# Fitting a minibinder to the charged face of MutT

How does a small protein grip a surface where acids, bases and greasy rings lie side by side? A charge that suits one neighbor may repel the next. That is the problem posed by this site on DNA mismatch repair protein MutT from Spirochaetota.

Target sequence: MFSGEILYFHTVVPFSEIPDEQIQYSVVAARHQQQWVCVRLKSLSTWCFPGGRREEGETIEENARRELFEETGALEYSLTPLGLYGVDHRQPTPPHQHIRYTWGGFYAAEIHKFGSIPEEFEIAERRLFPEFPLHAARFPQIMPGMMEYLNKQSFPF

Starting 64-residue binder: SEEELLERIAELAEEVRRSPSEEKLEELAELIFEFRRLAGGIPRPEVEDAASEVKRERRKRRQR

Modelled complex:
Amino acid sequence: MFSGEILYFHTVVPFSEIPDEQIQYSVVAARHQQQWVCVRLKSLSTWCFPGGRREEGETIEENARRELFEETGALEYSLTPLGLYGVDHRQPTPPHQHIRYTWGGFYAAEIHKFGSIPEEFEIAERRLFPEFPLHAARFPQIMPGMMEYLNKQSFPF
Amino acid sequence: SEEELLERIAELAEEVRRSPSEEKLEELAELIFEFRRLAGGIPRPEVEDAASEVKRERRKRRQR
Repeated sequence: MFSGEILYFHTVVPFSEIPDEQIQYSVVAARHQQQWVCVRLKSLSTWCFPGGRREEGETIEENARRELFEETGALEYSLTPLGLYGVDHRQPTPPHQHIRYTWGGFYAAEIHKFGSIPEEFEIAERRLFPEFPLHAARFPQIMPGMMEYLNKQSFPF
Repeated sequence: SEEELLERIAELAEEVRRSPSEEKLEELAELIFEFRRLAGGIPRPEVEDAASEVKRERRKRRQR
């Protein structure tokens, strides 16, 4: 029997605090017309921000830009680095030791224009929410802390 | 069945890395879809790595 890992929000730190090679994914807190731009995977009924794993040869900013396009169809947007968001991996099973943090690139975006979401990829739908749908979040133990962080920020959007 | 899907995903992802084909990519994508549907969206490294591989291969093929 395999047990899925529940992921928790930890904190946000400057880009300089974590070696670049440890930063293996990104997330984009994207807005359009004062609403959050959320995405839903084809197989799921839950929502998350655009984002995903870094590919070989990409900078973390290139990763964020690629995922934003691939998952939302964003064509014109501004992108603002927020730092690195930490995820606390509270895994109960080996082989993990006592320190369980991973770090992702964390960006804000204001999207001005959308195109089509590429159908050959994983996203079924982008949708706009006045408030992030915490009741239907893909990462329910990350999003409350992340939204608390975002709500304290003065975005230039 | 989740464990069976994980094992099959890992095997097919390795086959795709060695010798990609559209048939293998479609099968791998279907297995990933079914795993996520059953597992409720909690990420597993094996599955997320495989999904990245499918995306990379589909990008290459679109450029050909």

Every structure and outcome here is a model's prediction, plausible but untested. Each step makes replacements in the best binder so far, called the reference.

## Step 1: R44F

Is R44F worth making?

Result: Probably; a gain in binding is predicted. Binder loop residue 44 rests against target Phe2 before and after, and a nonpolar side chain may suit that ring better. Elsewhere, binder Ala29 and Ile32 gain contact with target Phe121. This becomes the reference.

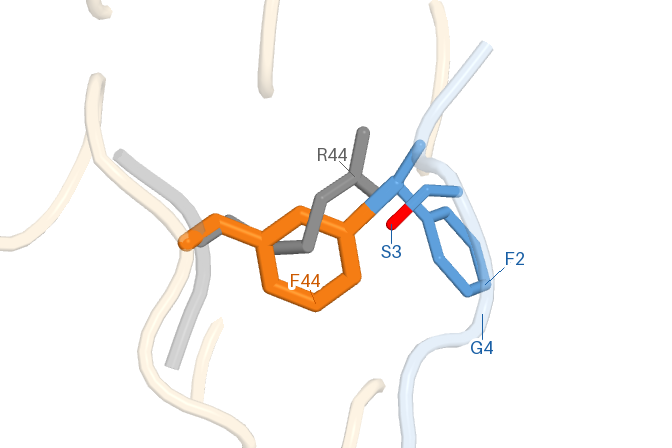
R44F beside target Phe2, Ser3 and Gly4, with the old side chain gray, the new one orange and target residues blue. Here and below, any dashes link polar atoms that lie close in one sampled model; the description keeps to bonds found in a majority of the models.

## Step 2: K55L

Is K55L an upgrade?

Result: No, a large predicted downgrade. In the binder's third helix, Lys55 forms salt bridges with target Glu67 and Glu122 and lies against Phe121. Leucine cannot pair with acids, which may explain why no reliable pose emerges.

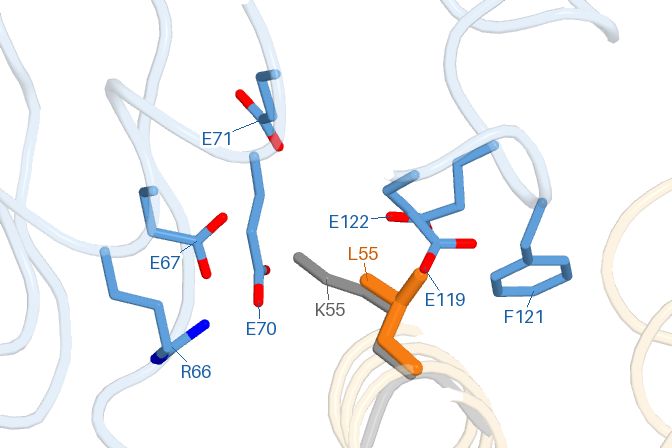
K55L overlaid on the reference pose, near target Glu67, Phe121 and Glu122.

## Step 3: K55R + R62H

Is binding lost with K55R + R62H?

Result: Yes, predicted binding declines sharply, leaving the pose uncertain. Binder Arg62 only grazes target Pro118, and arginine keeps Lys55's charge. Side-chain shape may matter at 55, but either replacement could be responsible.

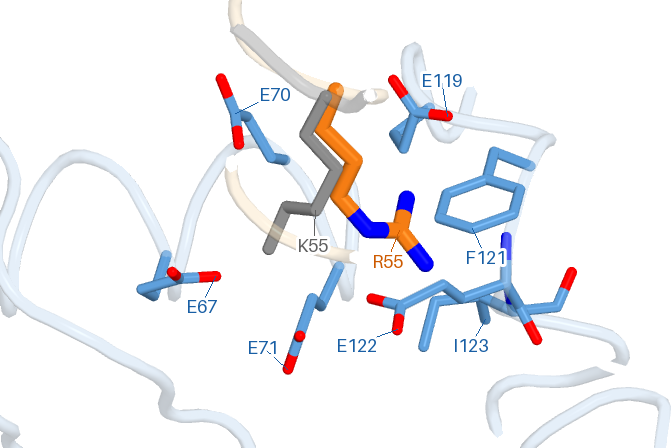
K55R overlaid on the reference pose, among target Glu67, Glu71 and Glu122.

## Step 4: E3R + R59S

Would E3R + R59S pay off?

Result: Probably not; binding is predicted to fall steeply, with no dependable pose. In the reference, first-helix Glu3 touches target Met1, while third-helix Arg59 bridges target Glu55 and Glu70. Losing those bridges is a plausible, unisolated cause.

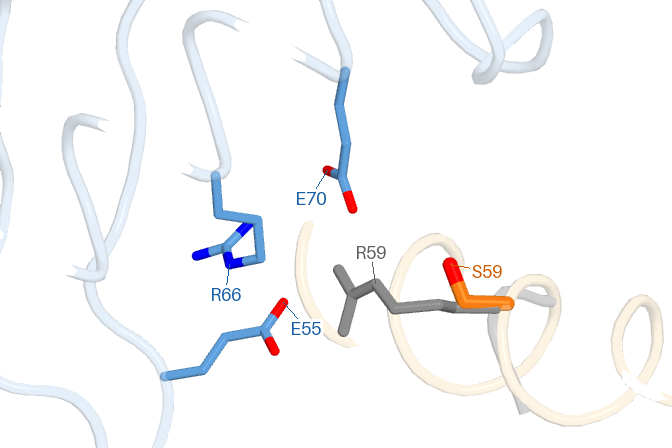
R59S overlaid on the reference pose, near target Glu55, Arg66 and Glu70.

## Step 5: R36M + A51N

Is R36M + A51N an upgrade?

Result: No, a severe predicted downgrade, without a convincing pose. The binder's second-helix Arg36 pairs with target Glu122, and its Ala51 sits against target Phe121. Methionine drops the charge and asparagine puts a polar group beside the ring; either could hurt.

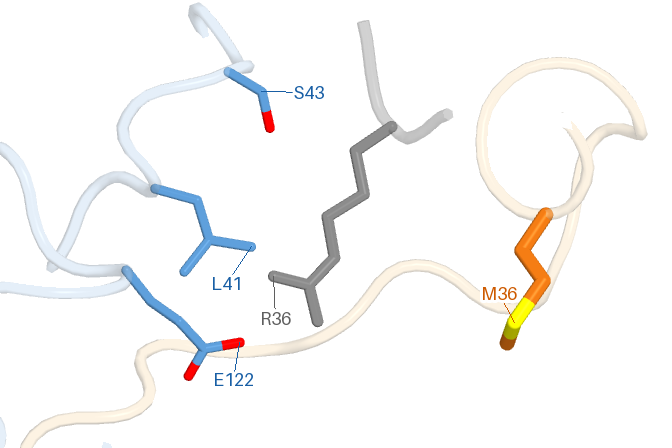
R36M overlaid on the reference pose, near target Leu41, Ser43 and Glu122.

## Step 6: E48L + K55E

Does E48L + K55E cost binding?

Result: Yes, heavily in the prediction, and no clear pose remains. Leucine cannot keep the salt bridge from third-helix Glu48 to target Arg138, while position 55 turns negative among target acids.

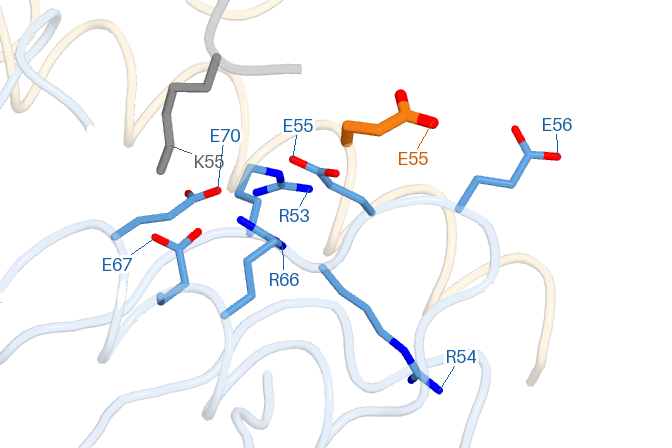
K55E overlaid on the reference pose, near target Arg66, Glu67 and Glu70.

## Step 7: K55E

Is K55E worthwhile alone?

Result: Probably not; predicted binding plunges. This reversal is enough by itself to unsettle the pose, presumably because target Glu67 and Glu122 repel an acid where they attracted lysine.

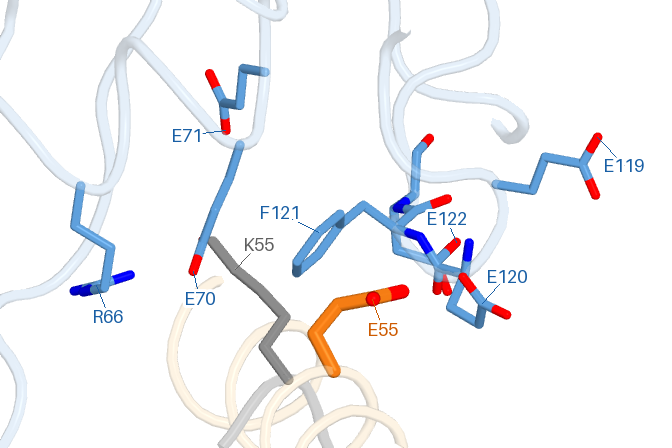
K55E near target Arg66, Glu71, Phe121 and Glu122.

## Step 8: D49N + R59V

Is D49N + R59V an upgrade?

Result: No, a major predicted downgrade, with no trustworthy pose. Both replacements neutralize third-helix salt bridges: binder Asp49 to target Arg53, and binder Arg59 to target Glu55 and Glu70. Their separate costs are unknown.

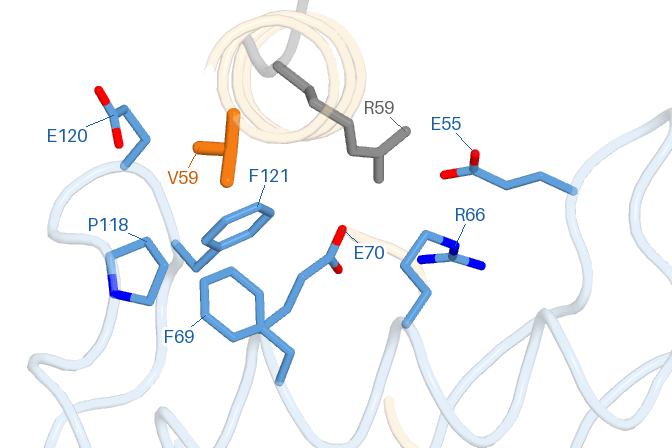
R59V near target Glu55, Arg66 and Glu70.

## Step 9: F33I + I42R

Is binding lost with F33I + I42R?

Result: No, a gain is predicted. In the second helix, Ile33 keeps phenylalanine's contact with target Lys42, adds Phe121 and makes a backbone hydrogen bond to Ser43. In the loop, Ile42 only brushed target Glu5, whereas Arg42 hydrogen-bonds to the Ser3 backbone and touches Ile6. Either could help, and both enter the reference.

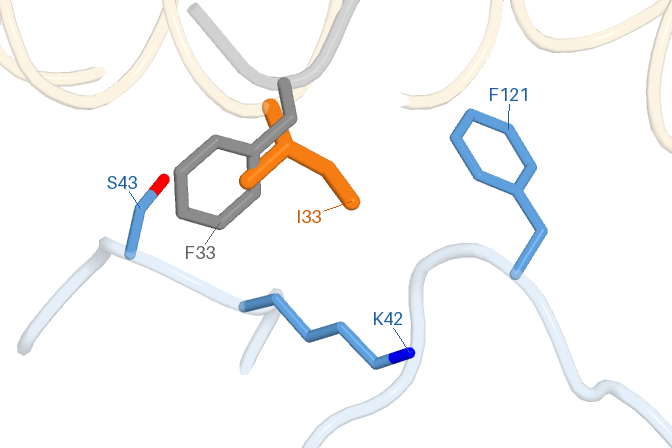
F33I beside target Lys42, Ser43 and Phe121.

## Step 10: R36Q + E48A

Is R36Q + E48A worth making?

Result: Probably not; binding is predicted to fall sharply. Binder Gln36 trades the salt bridge with target Glu122 for hydrogen bonds to it and Ser43, while Ala48 loses the bridge to target Arg138. Neutral contacts seem a poor substitute for these charge pairs.

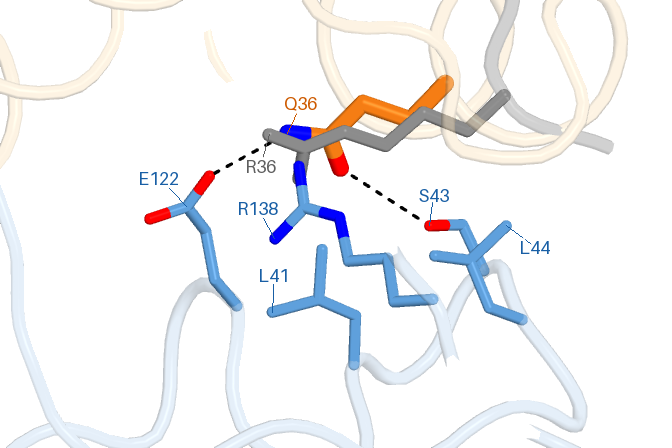
R36Q near target Ser43, Glu122 and Arg138.

## Step 11: R37S + R58L

Is R37S + R58L an upgrade?

Result: No, more of a predicted sidegrade. Second-helix Ser37 loosens arginine's contact with target Ser43, while third-helix Leu58 settles against target Phe121, which arginine only skimmed. The effects may be small or may cancel, and the reference stays.

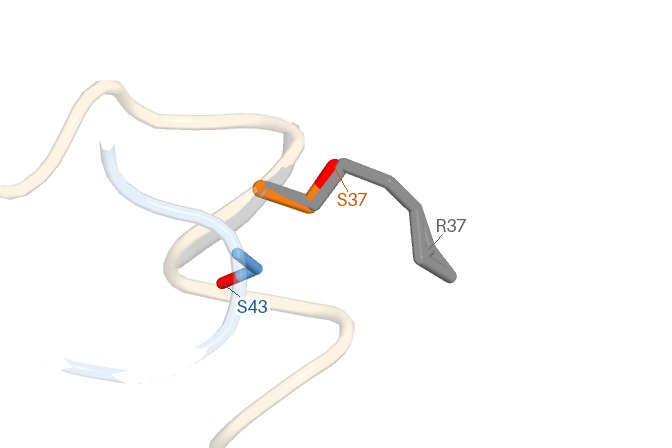
R37S beside target Ser43.

## Step 12: I33E

Does I33E cost binding?

Result: Yes, predicted binding declines. Binder Glu33 touches target Ser43 but leaves Lys42 and Phe121, and binder Ala29 and Ile32 also lose that ring. A charge seems to disrupt this nonpolar cluster.

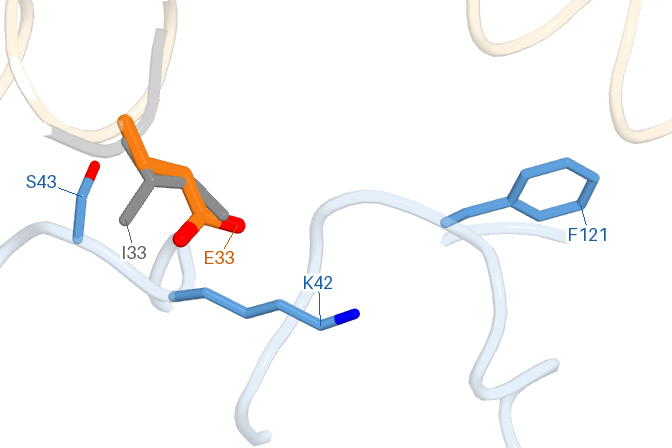
I33E near target Lys42, Ser43 and Phe121.

## Step 13: F44V + S52G

Would F44V + S52G pay off?

Result: Not for binding; little change is expected, so the reference stays. Binder Val44 scarcely reaches target Phe2, Ser3 and Gly4, which phenylalanine covered, and Gly52 gives up a faint contact with target Arg53. A ring at 44 appears optional here.

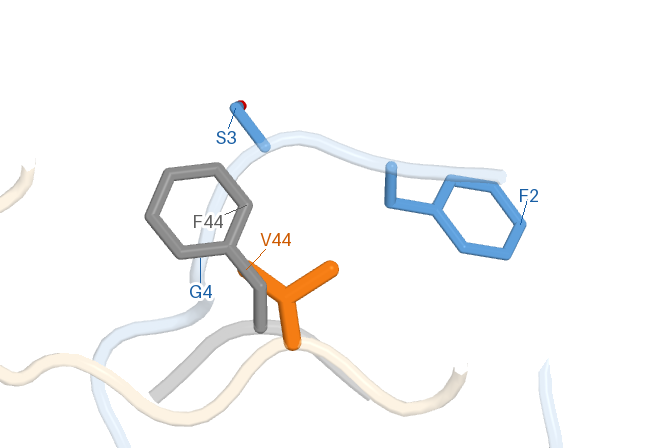
F44V beside target Phe2, Ser3 and Gly4.

## Step 14: R42E

Is R42E an upgrade?

Result: No, a predicted sidegrade that is not kept. Binder Glu42 hydrogen-bonds to the target backbone at Gly4, where arginine used Ser3. Backbone offers both donors and acceptors, perhaps explaining why either charge serves.

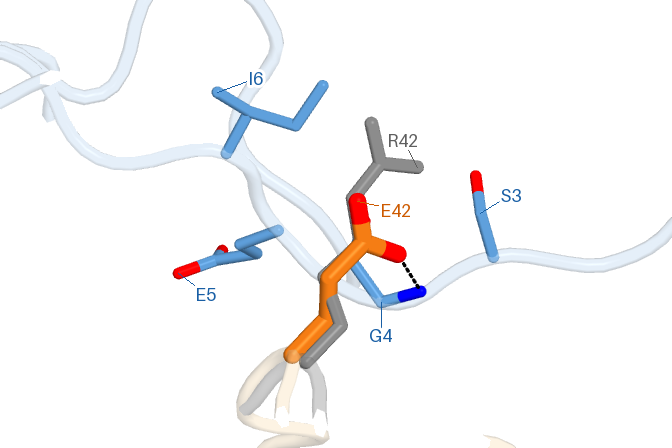
R42E beside target Ser3, Gly4 and Ile6.

## Step 15: E48W + K55Y

Is binding lost with E48W + K55Y?

Result: Yes, predicted binding drops steeply, and the pose becomes unreliable. Bulky rings replace binder Glu48, paired with target Arg138, and Lys55, now paired with target Glu67, Glu71 and Glu122. Lost charge or crowding could be responsible.

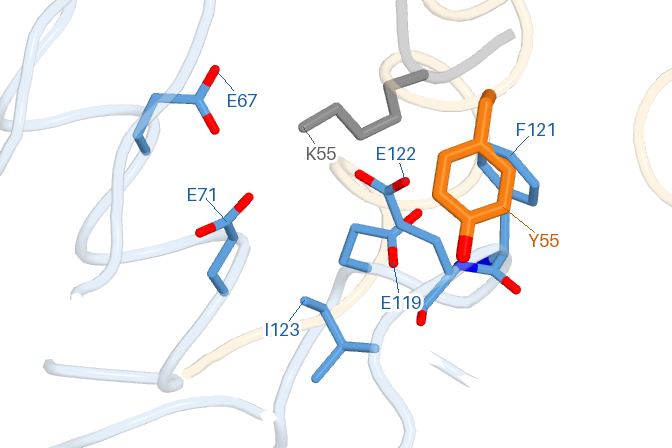
K55Y overlaid on the reference pose, among target Glu67, Glu71 and Glu122.

## Step 16: P43W + P45E

Is P43W + P45E worth making?

Result: Probably; stronger binding is predicted. In the loop, Trp43 keeps proline's backbone hydrogen bond with target Glu5 and its packing against Leu7 and Phe139. At the start of the third helix, Glu45 swaps proline's contact with target Pro95 for salt bridges to Arg53 and Arg100. Those bridges or the larger ring could explain the gain, and both replacements join the reference.

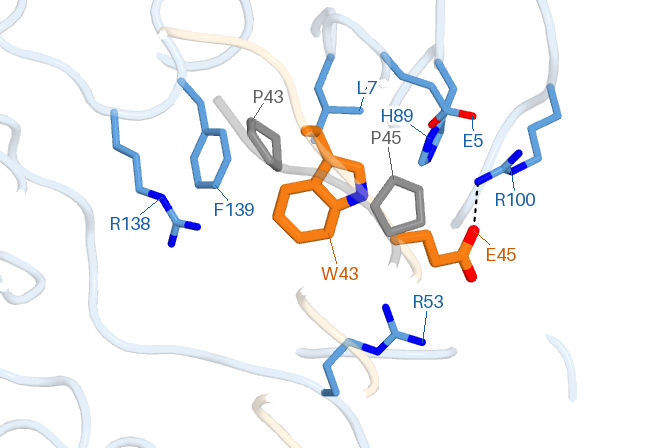
P43W + P45E near target Leu7, Arg53, Arg100 and Phe139.

## Step 17: R42Y + E46I

Is R42Y + E46I an upgrade?

Result: No, a large predicted downgrade, with no settled pose. Binder Arg42 now rests on target Pro92, and Glu46 hardly touches target Phe2. These modest contacts do not explain the drop.

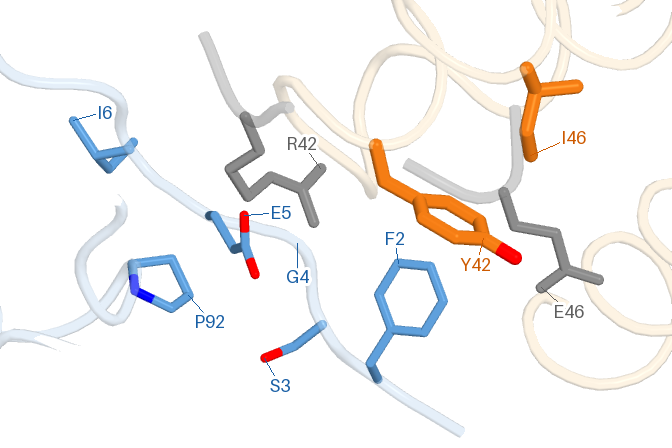
R42Y + E46I overlaid on the reference pose, near target Phe2, Ile6 and Pro92.

## Step 18: R36Y

Does R36Y cost binding?

Result: Yes, a decline is predicted. Binder Tyr36 keeps contact with target Leu41 and adds Leu44, but loses the salt bridge to Glu122. That pairing apparently outweighs both the extra packing and relief from target Arg138's nearby positive charge.

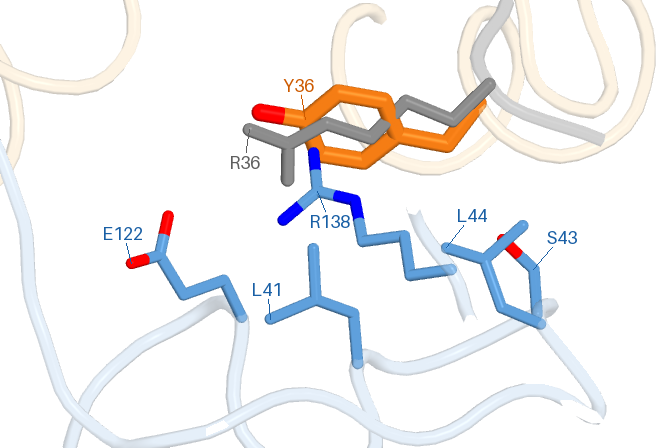
R36Y near target Leu41, Leu44, Glu122 and Arg138.

## The best design

The step 16 binder, carrying F33I + I42R + P43W + R44F + P45E, is predicted to bind far better than the start, with a confidently modelled interface.

Final sequence: SEEELLERIAELAEEVRRSPSEEKLEELAELIIEFRRLAGGRWFEEVEDAASEVKRERRKRRQR

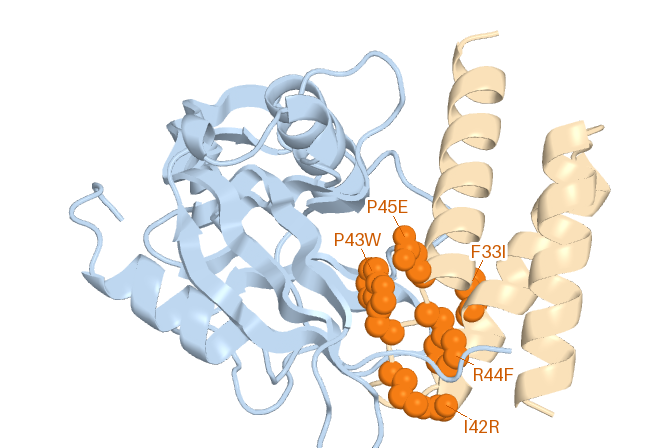
The final complex, with the target pale blue, the binder pale orange and changed side chains as orange spheres.

## What this target wants

The predictions favor matched charges. Binder Lys55 is the clearest case, facing target Glu67, Glu71 and Glu122, with Arg36 also serving Glu122. Changes made only in combination suggest keeping binder Arg59 opposite target Glu55 and Glu70, and acids at binder 45, 48 and 49 opposite target Arg53, Arg100 and Arg138.

They also favor nonpolar packing: binder Ala29, Ile32, Ile33, Ala51 and Val54 around target Phe121, Trp43 against target Leu7 and Phe139, and a hydrophobic residue at 44 near target Phe2. Binder 42 accepts either charge, and 37, 52 and 58 appear tolerant.

The modelled pitfalls are an acid at binder 33 or 55 and trading established salt bridges for neutral side chains, even ones that add packing.